# An antibody Fv against a ribbon-helix-helix protein

Target, a ribbon-helix-helix domain-containing protein from Hyphomicrobiales: MTIRKRSVSIAGHRTSFSLEDPFLEELKNLADRRGVSFAALVRTIDAKRPPDTNLSSALRLTVLDDLKARCNAATENATSVPGDAPSQPSGSRSGTSPSS

Starting Fv, heavy chain (HC, VH) and light chain (LC, VL): VH: EVKLHQSGAELVNPGASVKISCKAPGYTFTDYYMEWVKQRPGHGLEWIGEILLSVGSTNYNEKFKDKATFTADTSSNTAYMQLSSLTSDDSAVYYCAKGDFRYWGQGTTVTVSS VL: DIELTQSPSSMYASLGERVTITCKASQDIEKDLNWFQQKPGKSPKTLIYHAKKLMDGVPSRFSGSGSGQDYSLIISSLEFEDMGIYYCLQDYSLPYTFGGGTKLELK

Structure prediction before any mutation:
């Protein structure tokens, strides 16, 4: 199991986290599905995390929640069992901006 | 497709300020950064900084910290960059971009005259 | 700040040729390297992220390679529509930094 230390700049300060490669890969895939950079995803998760949860933990929990939502959606297609509501992975929305 | 629309070209005097707008289509910016980029002929691309529209958090490239100021109006899905104390070095095309540069505005040309 | 050095600064190539553009980082950036294309008068377009991963809708003739400090963009068989300027970008740490660009012209 390989852990990589990474850093991003948040509110003008460098912030570090450590992740195992499988979690890092899943977060990069999640960023891609959401149409955002990995660094932007990390900064967003950090900005919204509970105060008693460190960044590395918040990142792992985000991966876990995403996988559970995707797994739960697959289970509902095969057999209906009450569980967590699927996350809505809506990154693409066809919409005309009212500003034009 | 996401299209970012920037305000039009600016011709301004040295020492003045200019404010460039960047409007996104009518979906939420809550979890996305808007990036700002400078491109001068022959100088490539320079990252100016970014703003998280949902909460107004900013990160600036230190080179531009005293030059650029970011603001946002989430009700209109519009981000702004103000450039102050303009000099000839500020003459460039300025881009906004979303999602670590996956979606780009058309660019705003700023020309600082004498 | 992490410096990205692109080579060459410009080049000519023929249709069907294999084209390689390089980007060297001033430190190990752990494959956090992206490639962008910019055509004249147009906004840049992302081709590759994380050194090797192709963006949706980008032709398979584009590929990326590298690790550590040394990265390459490869066009296996050049098409007319591939003319333009190519940039690398590191997303390892802020500030984000770009390479100086490589102008690709038809021979």
């Amino acid at each position: 199991m390989t852990i990589r230390k990474r850093s991003v700049s948040i509110a003008g300060h460098r912030t570090s986290f450590s992740l195992e490669d499988p979690f890092l890969e899943e977060l990069k895939n999640l960023a891609d599905r959401r149409g955002v950079s990995f660094a932007a995803l990390v900064r967003t998760i950090d900005a919204k995390r509970p105060p008693d949860t460190n960044l590395s933990s918040a990142l792992r929990l985000t991966v876990l929640d995403d996988l559970k939502a995707r797994c739960n959606a697959a289970t509902e297609n095969a057999t209906s069992v009450p569980g967590d509501a699927p996350s809505q992975p809506s990154g693409s929305r066809s919409g005309t901006s009212p500003s034009s | 497709e996401v299209k970012l629309h920037q305000s039009g070209a600016e011709l301004v005097n040295p020492g003045a300020s200019v404010k460039i707008s960047c409007k996104a289509p009518g979906y939420t910016f809550t979890d996305y950064y808007m990036e700002w980029v400078k491109q001068r002929p022959g100088h490539g691309l320079e990252w100016i900084g970014e703003i998280l529209l949902s909460v107004g958090s900013t990160n600036y490239n230190e080179k531009f910290k005293d030059k650029a100021t970011f603001t946002a109006d989430t009700s209109s899905n519009t981000a702004y960059m103000q450039l102050s104390s303009l000099t000839s070095d500020d003459s460039a095309v300025y881009y906004c971009a979303k999602g670590d540069f996956r979606y780009w505005g058309q660019g705003t040309t700023v020309t600082v005259s004498s | 700040d992490i410096e990205l050095t692109q080579s060459p600064s410009s080049m000519y190539a023929s249709l069907g040729e294999r084209v390689t553009i390089t980007c060297k980082a001033s430190q190990d950036i752990e494959k956090d390297l992206n490639w962008f294309q910019q055509k004249p008068g147009k906004s840049p377009k992302t081709l590759i992220y994380h050194a090797k991963k192709l963006m949706d809708g980008v032709p398979s003739r584009f590929s990326g390679s590298g690790s550590g400090q040394d990265y390459s963009l490869i066009i296996s068989s050049l098409e007319f529509e591939d003319m333009g300027i190519y940039y690398c970008l590191q997303d390892y740490s802020l500030p984000y930094t770009f390479g100086g660009g490589t102008k690709l012209e038809l021979k």

The site centered on the target's R34–S37 turn and the following helix, which carries R43, T44 and K48. In the starting model, HC D31 formed a salt bridge with target K48, and HC E50 with target R43. CDR-H3 lay against the turn, while CDR-L3 reached target R6, S9 and R43.

All structures and outcomes here are computed estimates, not measurements. Numbering is sequential along each chain rather than by an antibody scheme, and residues without an HC or LC label belong to the target.

## Trial 1. HC G99N

HC G99, in CDR-H3, only grazed target G35. With asparagine in its place, predicted binding improved, and the variant became the current lead. HC N99 hydrogen-bonded to the backbone of R34. A short amide side chain probably suited the turn because it could reach an exposed backbone group that glycine could not.

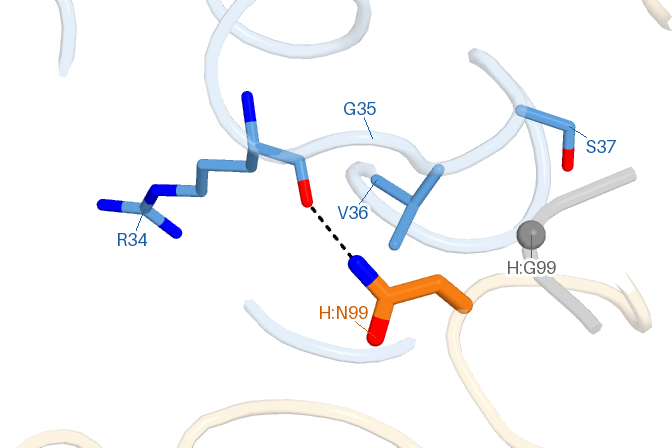
HC G99N beside target R34–S37, with the old residue in gray, the new in orange and the target in blue. Here and below, any dashes link polar atoms that lie close in one sampled model; only those that persist from model to model count as bonds in the text.

## Trial 2. HC N99Q and LC L94E

HC N99 bonded to the R34 backbone, and LC L94, in CDR-L3, packed against R43. The double variant was predicted to bind worse and was dropped. No reliable pose emerged. Glutamine may have overreached the backbone, or glutamate may have been a poor replacement for a nonpolar contact, even beside an arginine.

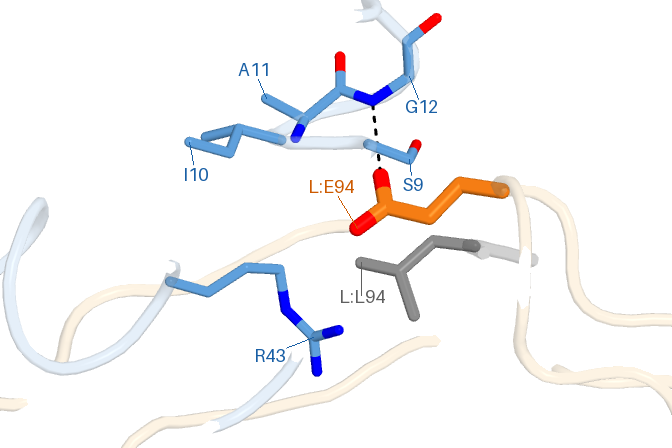
LC L94E with target S9–G12 and R43.

## Trial 3. LC K53T and LC D91Y

LC K53, in CDR-L2, formed a salt bridge with target D32, while the backbone of LC D91, in CDR-L3, hydrogen-bonded to S37. When both substitutions were modeled, the complex was strongly destabilized, so the current lead stood. The Fv could not be placed with confidence. Threonine could not supply the lysine's charge, and tyrosine may have crowded S37, but their effects were not separated.

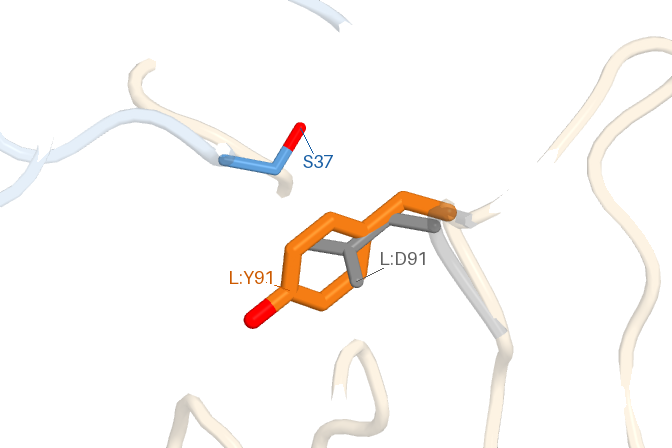
LC D91Y near target S37, with the variant laid onto the earlier pose.

## Trial 4. HC D100S

HC D100, in CDR-H3, packed against V36 and hydrogen-bonded to both the backbone and side chain of S37. The binder bearing serine outperformed the current lead in the prediction and replaced it.

HC S100 kept those interactions and also packed against S37. Nearby, HC N99 gained a hydrogen bond to the G35 backbone and HC R102 packed against V36, while the LC L94 backbone bonded to S9. A small, neutral hydroxyl probably let the loop settle closer without the cost of burying a charge.

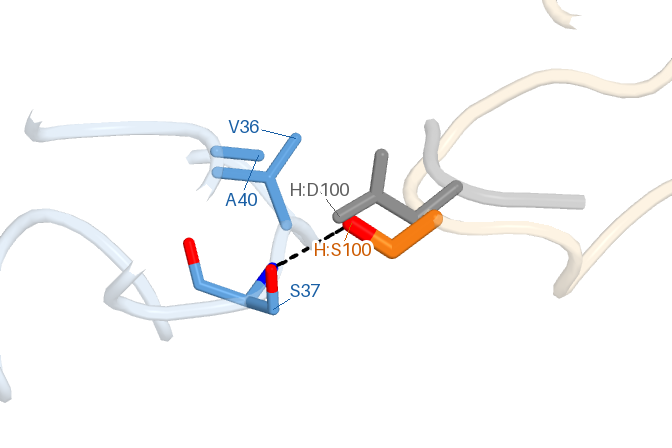
HC D100S with target V36, S37 and A40.

## Trial 5. HC Y33L and HC R102I

HC Y33, in CDR-H1, packed against R43. HC R102, in CDR-H3, lay against G35 and V36 and bonded to the G35 backbone. Following the substitutions, the complex showed impaired predicted binding, and neither was kept.

The pose shifted. HC L33 met A40, and HC N99 lost its bond to G35. HC I102 and LC Y49 packed against R93 in the target's tail, which also paired with LC D91. These contacts apparently did not compensate for a looser hold on the turn and R43.

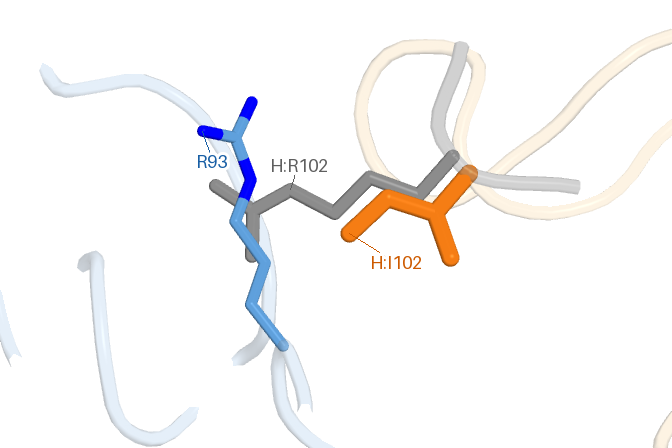
HC R102I near target R93, with the old binder laid onto the new pose.

## Trial 6. HC S54M and HC N59S

In CDR-H2, HC S54 brushed K48 and HC N59 hydrogen-bonded to the A11 backbone. Predicted binding deteriorated with this pair, leaving the current lead in place.

The methionine found no stable partner, and the serine only skimmed A11 and R43. As the pose moved, HC Y32 gained packing on R34 and V36, but HC N99 lost its R34 bond and G35 packing. Serine may have been too short to anchor this edge.

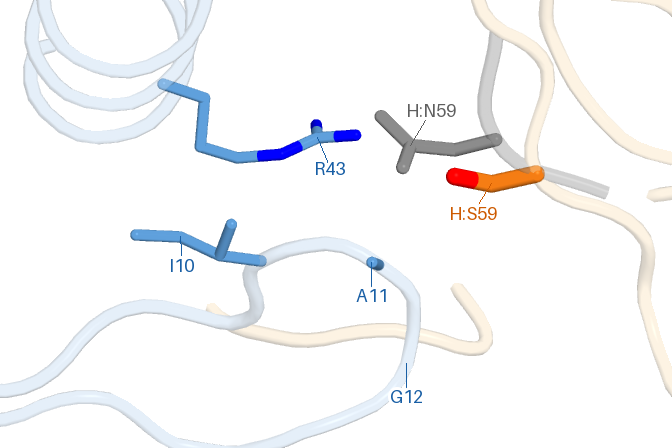
HC N59S with target I10, A11, G12 and R43.

## Trial 7. HC Y33V and LC S93Y

HC Y33 rested on R43, whereas LC S93, in CDR-L3, had only marginal contact with S9 and R14. This variant was expected to bind worse and was set aside.

LC Y93 packed along S7–S9, HC R102 paired with target D32, and LC D91 packed against S37. However, HC V33 scarcely reached A40, HC D31 lost its packing on K48, and HC N99 lost its R34 bond. As in trial 5, removing the ring at HC 33 may have cost more than the new contacts returned.

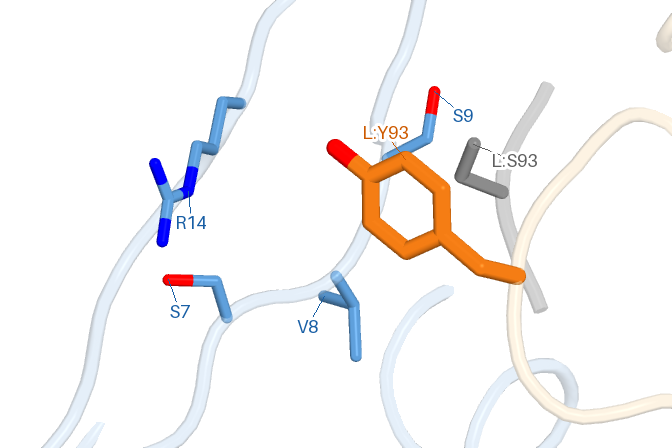
LC S93Y with target S7, V8, S9 and R14.

## Trial 8. HC S57A and LC D91V

HC S57, in CDR-H2, grazed A47, and LC D91 now only brushed S37 and A39. When these substitutions were modeled, the complex was stabilized, and the variant became the current lead.

HC A57 still barely met A47, but LC V91 packed against S37 and hydrogen-bonded to it through its own backbone. HC N59 gained packing on A11, although HC N99 and HC R102 lost theirs on G35 and V36, respectively. A compact, uncharged valine plausibly fitted where aspartate was costly to bury and tyrosine too large, though alanine may share the credit.

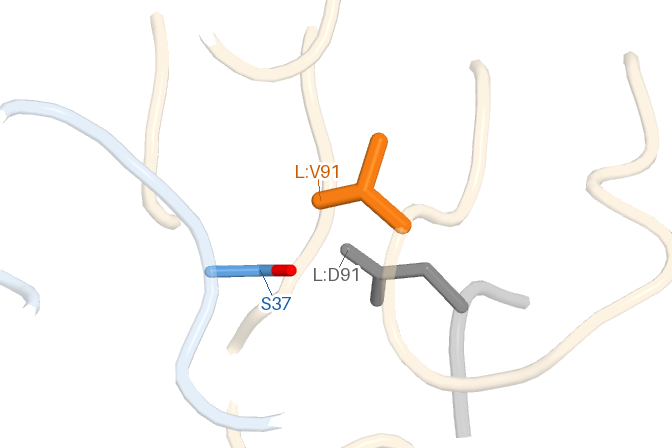
LC D91V beside target S37.

## Trial 9. LC S93A

LC S93 lay in glancing contact with S9. The binder bearing alanine was predicted to perform much like the current lead, which was retained. The contact remained just as faint, suggesting that the hydroxyl contributed little.

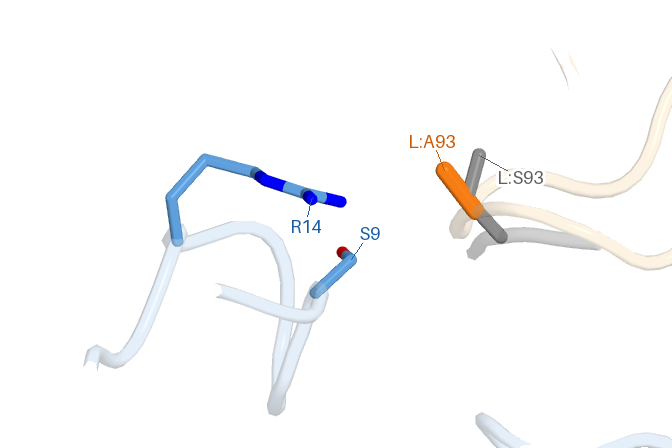
LC S93A with target S9 and R14.

## Trial 10. LC K52S

LC K52, in CDR-L2, had no persistent contact with the target. Following its substitution, predicted binding was essentially unchanged, and the current lead stayed. Serine found no partner either, so this position, unlike neighboring LC K53, appeared to lie outside the interface.

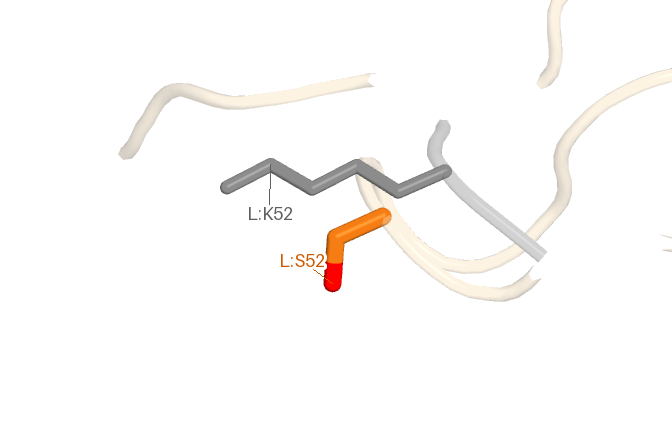
LC K52S, with no target residue near enough to be drawn.

## Trial 11. HC S100L and LC L94Q

HC S100 packed against V36 and bonded to the S37 backbone, while LC L94 leaned on R43. Predicted binding deteriorated sharply, and the pair was discarded. The model gave no dependable pose. Leucine at HC 100 added bulk and removed a hydrogen-bonding side chain, a likely penalty, but the polar replacement at LC 94 may also have mattered.

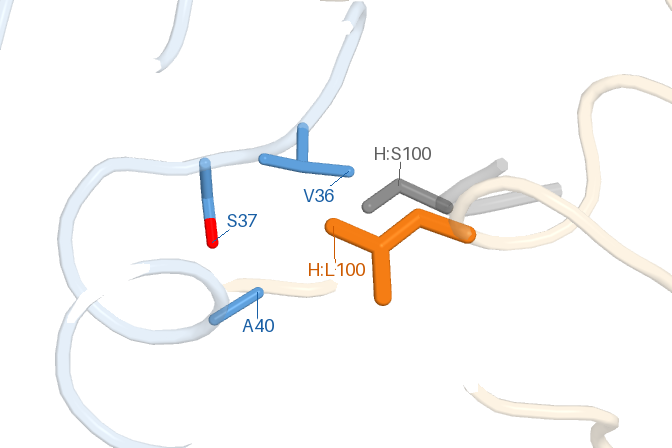
HC S100L with target V36, S37 and A40.

## Trial 12. HC D31Y

HC D31, in CDR-H1, packed against T44 and K48 and formed a salt bridge with the latter. The tyrosine variant was predicted to bind far worse and was not kept.

The ring packed against R34 instead, while HC N59 lost its packing on A11 and HC R102 its bond to G35. Because this substitution was made alone, it gave good grounds to infer that a small acidic residue facing K48 helped position the Fv.

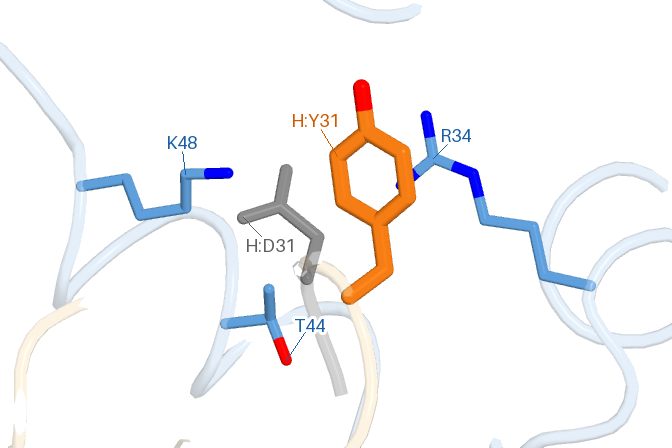
HC D31Y with target R34, T44 and K48.

## Trial 13. HC A57Y

HC A57 made only light contact with A47. When tyrosine was modeled there, the complex was destabilized, so alanine remained. The ring packed against A47 and LC E30 gained a salt bridge with R6, but HC N59 lost its packing on A11. The bulk may have disturbed that edge, although the contacts did not clearly explain the decline.

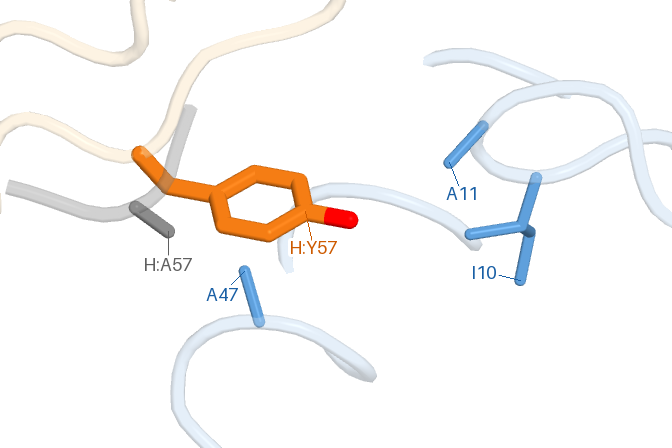
HC A57Y with target I10, A11 and A47.

## Trial 14. HC S100W and LC D32P

HC S100 held V36 and the S37 backbone, and LC D32, in CDR-L1, skimmed S37 and F38. The binder bearing both substitutions fell far below the current lead in the prediction and was dropped. Its placement was uncertain. Tryptophan probably overfilled a space suited to serine, though proline could also have distorted CDR-L1.

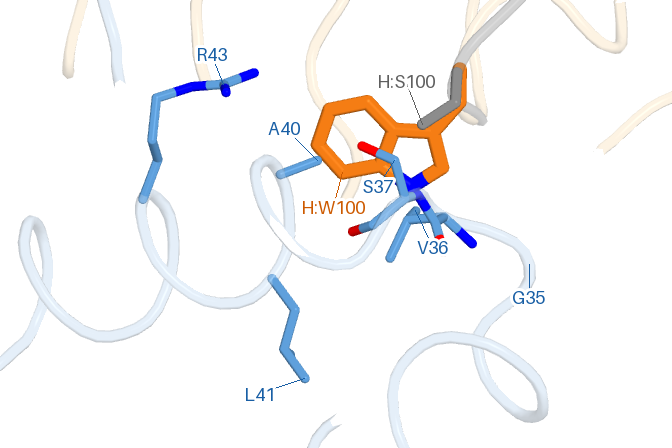
HC S100W with target G35–S37, A40, L41 and R43, the variant laid onto the earlier pose.

## Trial 15. HC D31W and HC N59M

HC D31 engaged T44 and K48, and HC N59 packed against A11. Following these substitutions, predicted binding was severely impaired, and the current lead stood. No trustworthy pose was found. The result echoed trial 12, where an aromatic residue also replaced the partner of K48, but the methionine's share was unknown.

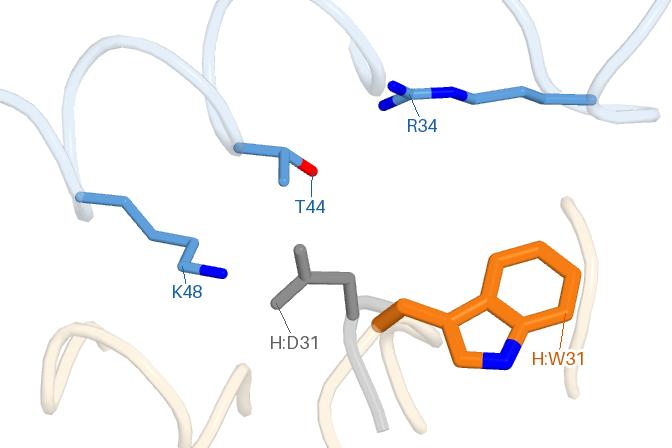
HC D31W with target R34, T44 and K48, the variant laid onto the earlier pose.

## Trial 16. HC Y33F and LC Y96D

HC Y33 packed against R43 and T44 and bonded to the R43 backbone. LC Y96, in CDR-L3, also hydrogen-bonded to R43. Predicted binding improved, and the variant became the current lead.

HC F33 preserved the packing, while LC D96 made no lasting contact. The ring at HC 33 thus seemed to matter more than its hydroxyl. Aspartate might have offered R43 some longer-range attraction, but the contacts did not account for the gain, and neither substitution was tested alone.

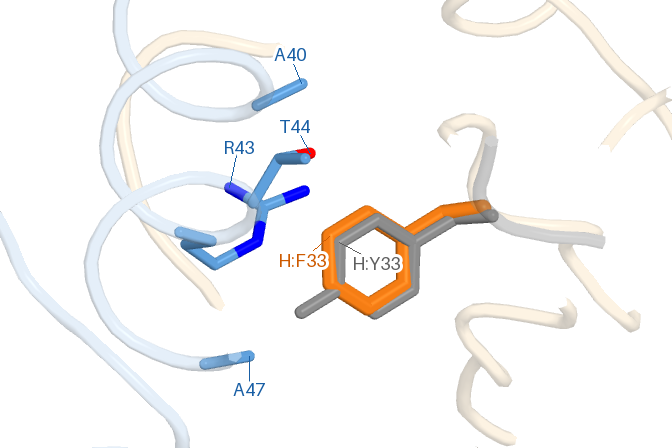
HC Y33F with target A40, R43, T44 and A47.

## The resulting design

The best design overall came from trial 16: VH: EVKLHQSGAELVNPGASVKISCKAPGYTFTDYFMEWVKQRPGHGLEWIGEILLSVGATNYNEKFKDKATFTADTSSNTAYMQLSSLTSDDSAVYYCAKNSFRYWGQGTTVTVSS VL: DIELTQSPSSMYASLGERVTITCKASQDIEKDLNWFQQKPGKSPKTLIYHAKKLMDGVPSRFSGSGSGQDYSLIISSLEFEDMGIYYCLQVYSLPDTFGGGTKLELK

It carried HC Y33F, S57A, G99N and D100S, with LC D91V and Y96D. It was predicted to bind far better than the starting Fv, and its interface was modeled with moderate confidence.

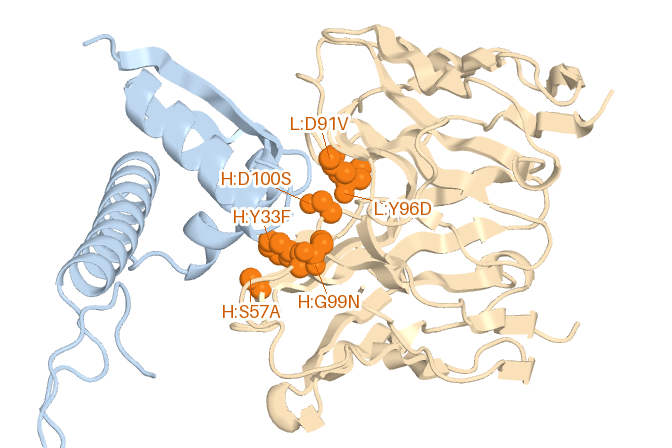
The whole final complex, with the target in pale blue, the binder in pale orange and side chains differing from the start as orange spheres.

## What the target wants

At the R34–S37 turn, the predictions favored hydrogen bonds to the backbone from asparagine at HC 99, serine at HC 100 and arginine at HC 102, with a compact valine at LC 91 against S37.

Around the turn, the favored design matched charges: HC D31 with K48, HC E50 with R43, and LC K53 with target D32. Nonpolar packing came from a ring at HC 33 on R43 and T44, HC Y32 on V36, HC L52 and HC V55 on K48, and LC L94 on A11 and R43.

The predictions most directly disfavored tyrosine at HC 31 and HC 57. Paired substitutions also cautioned against bulk at HC 100 or LC 91, an aliphatic residue at HC 33, and a polar one at LC 94. Added peripheral contacts did not pay when the hold on the turn or K48 weakened.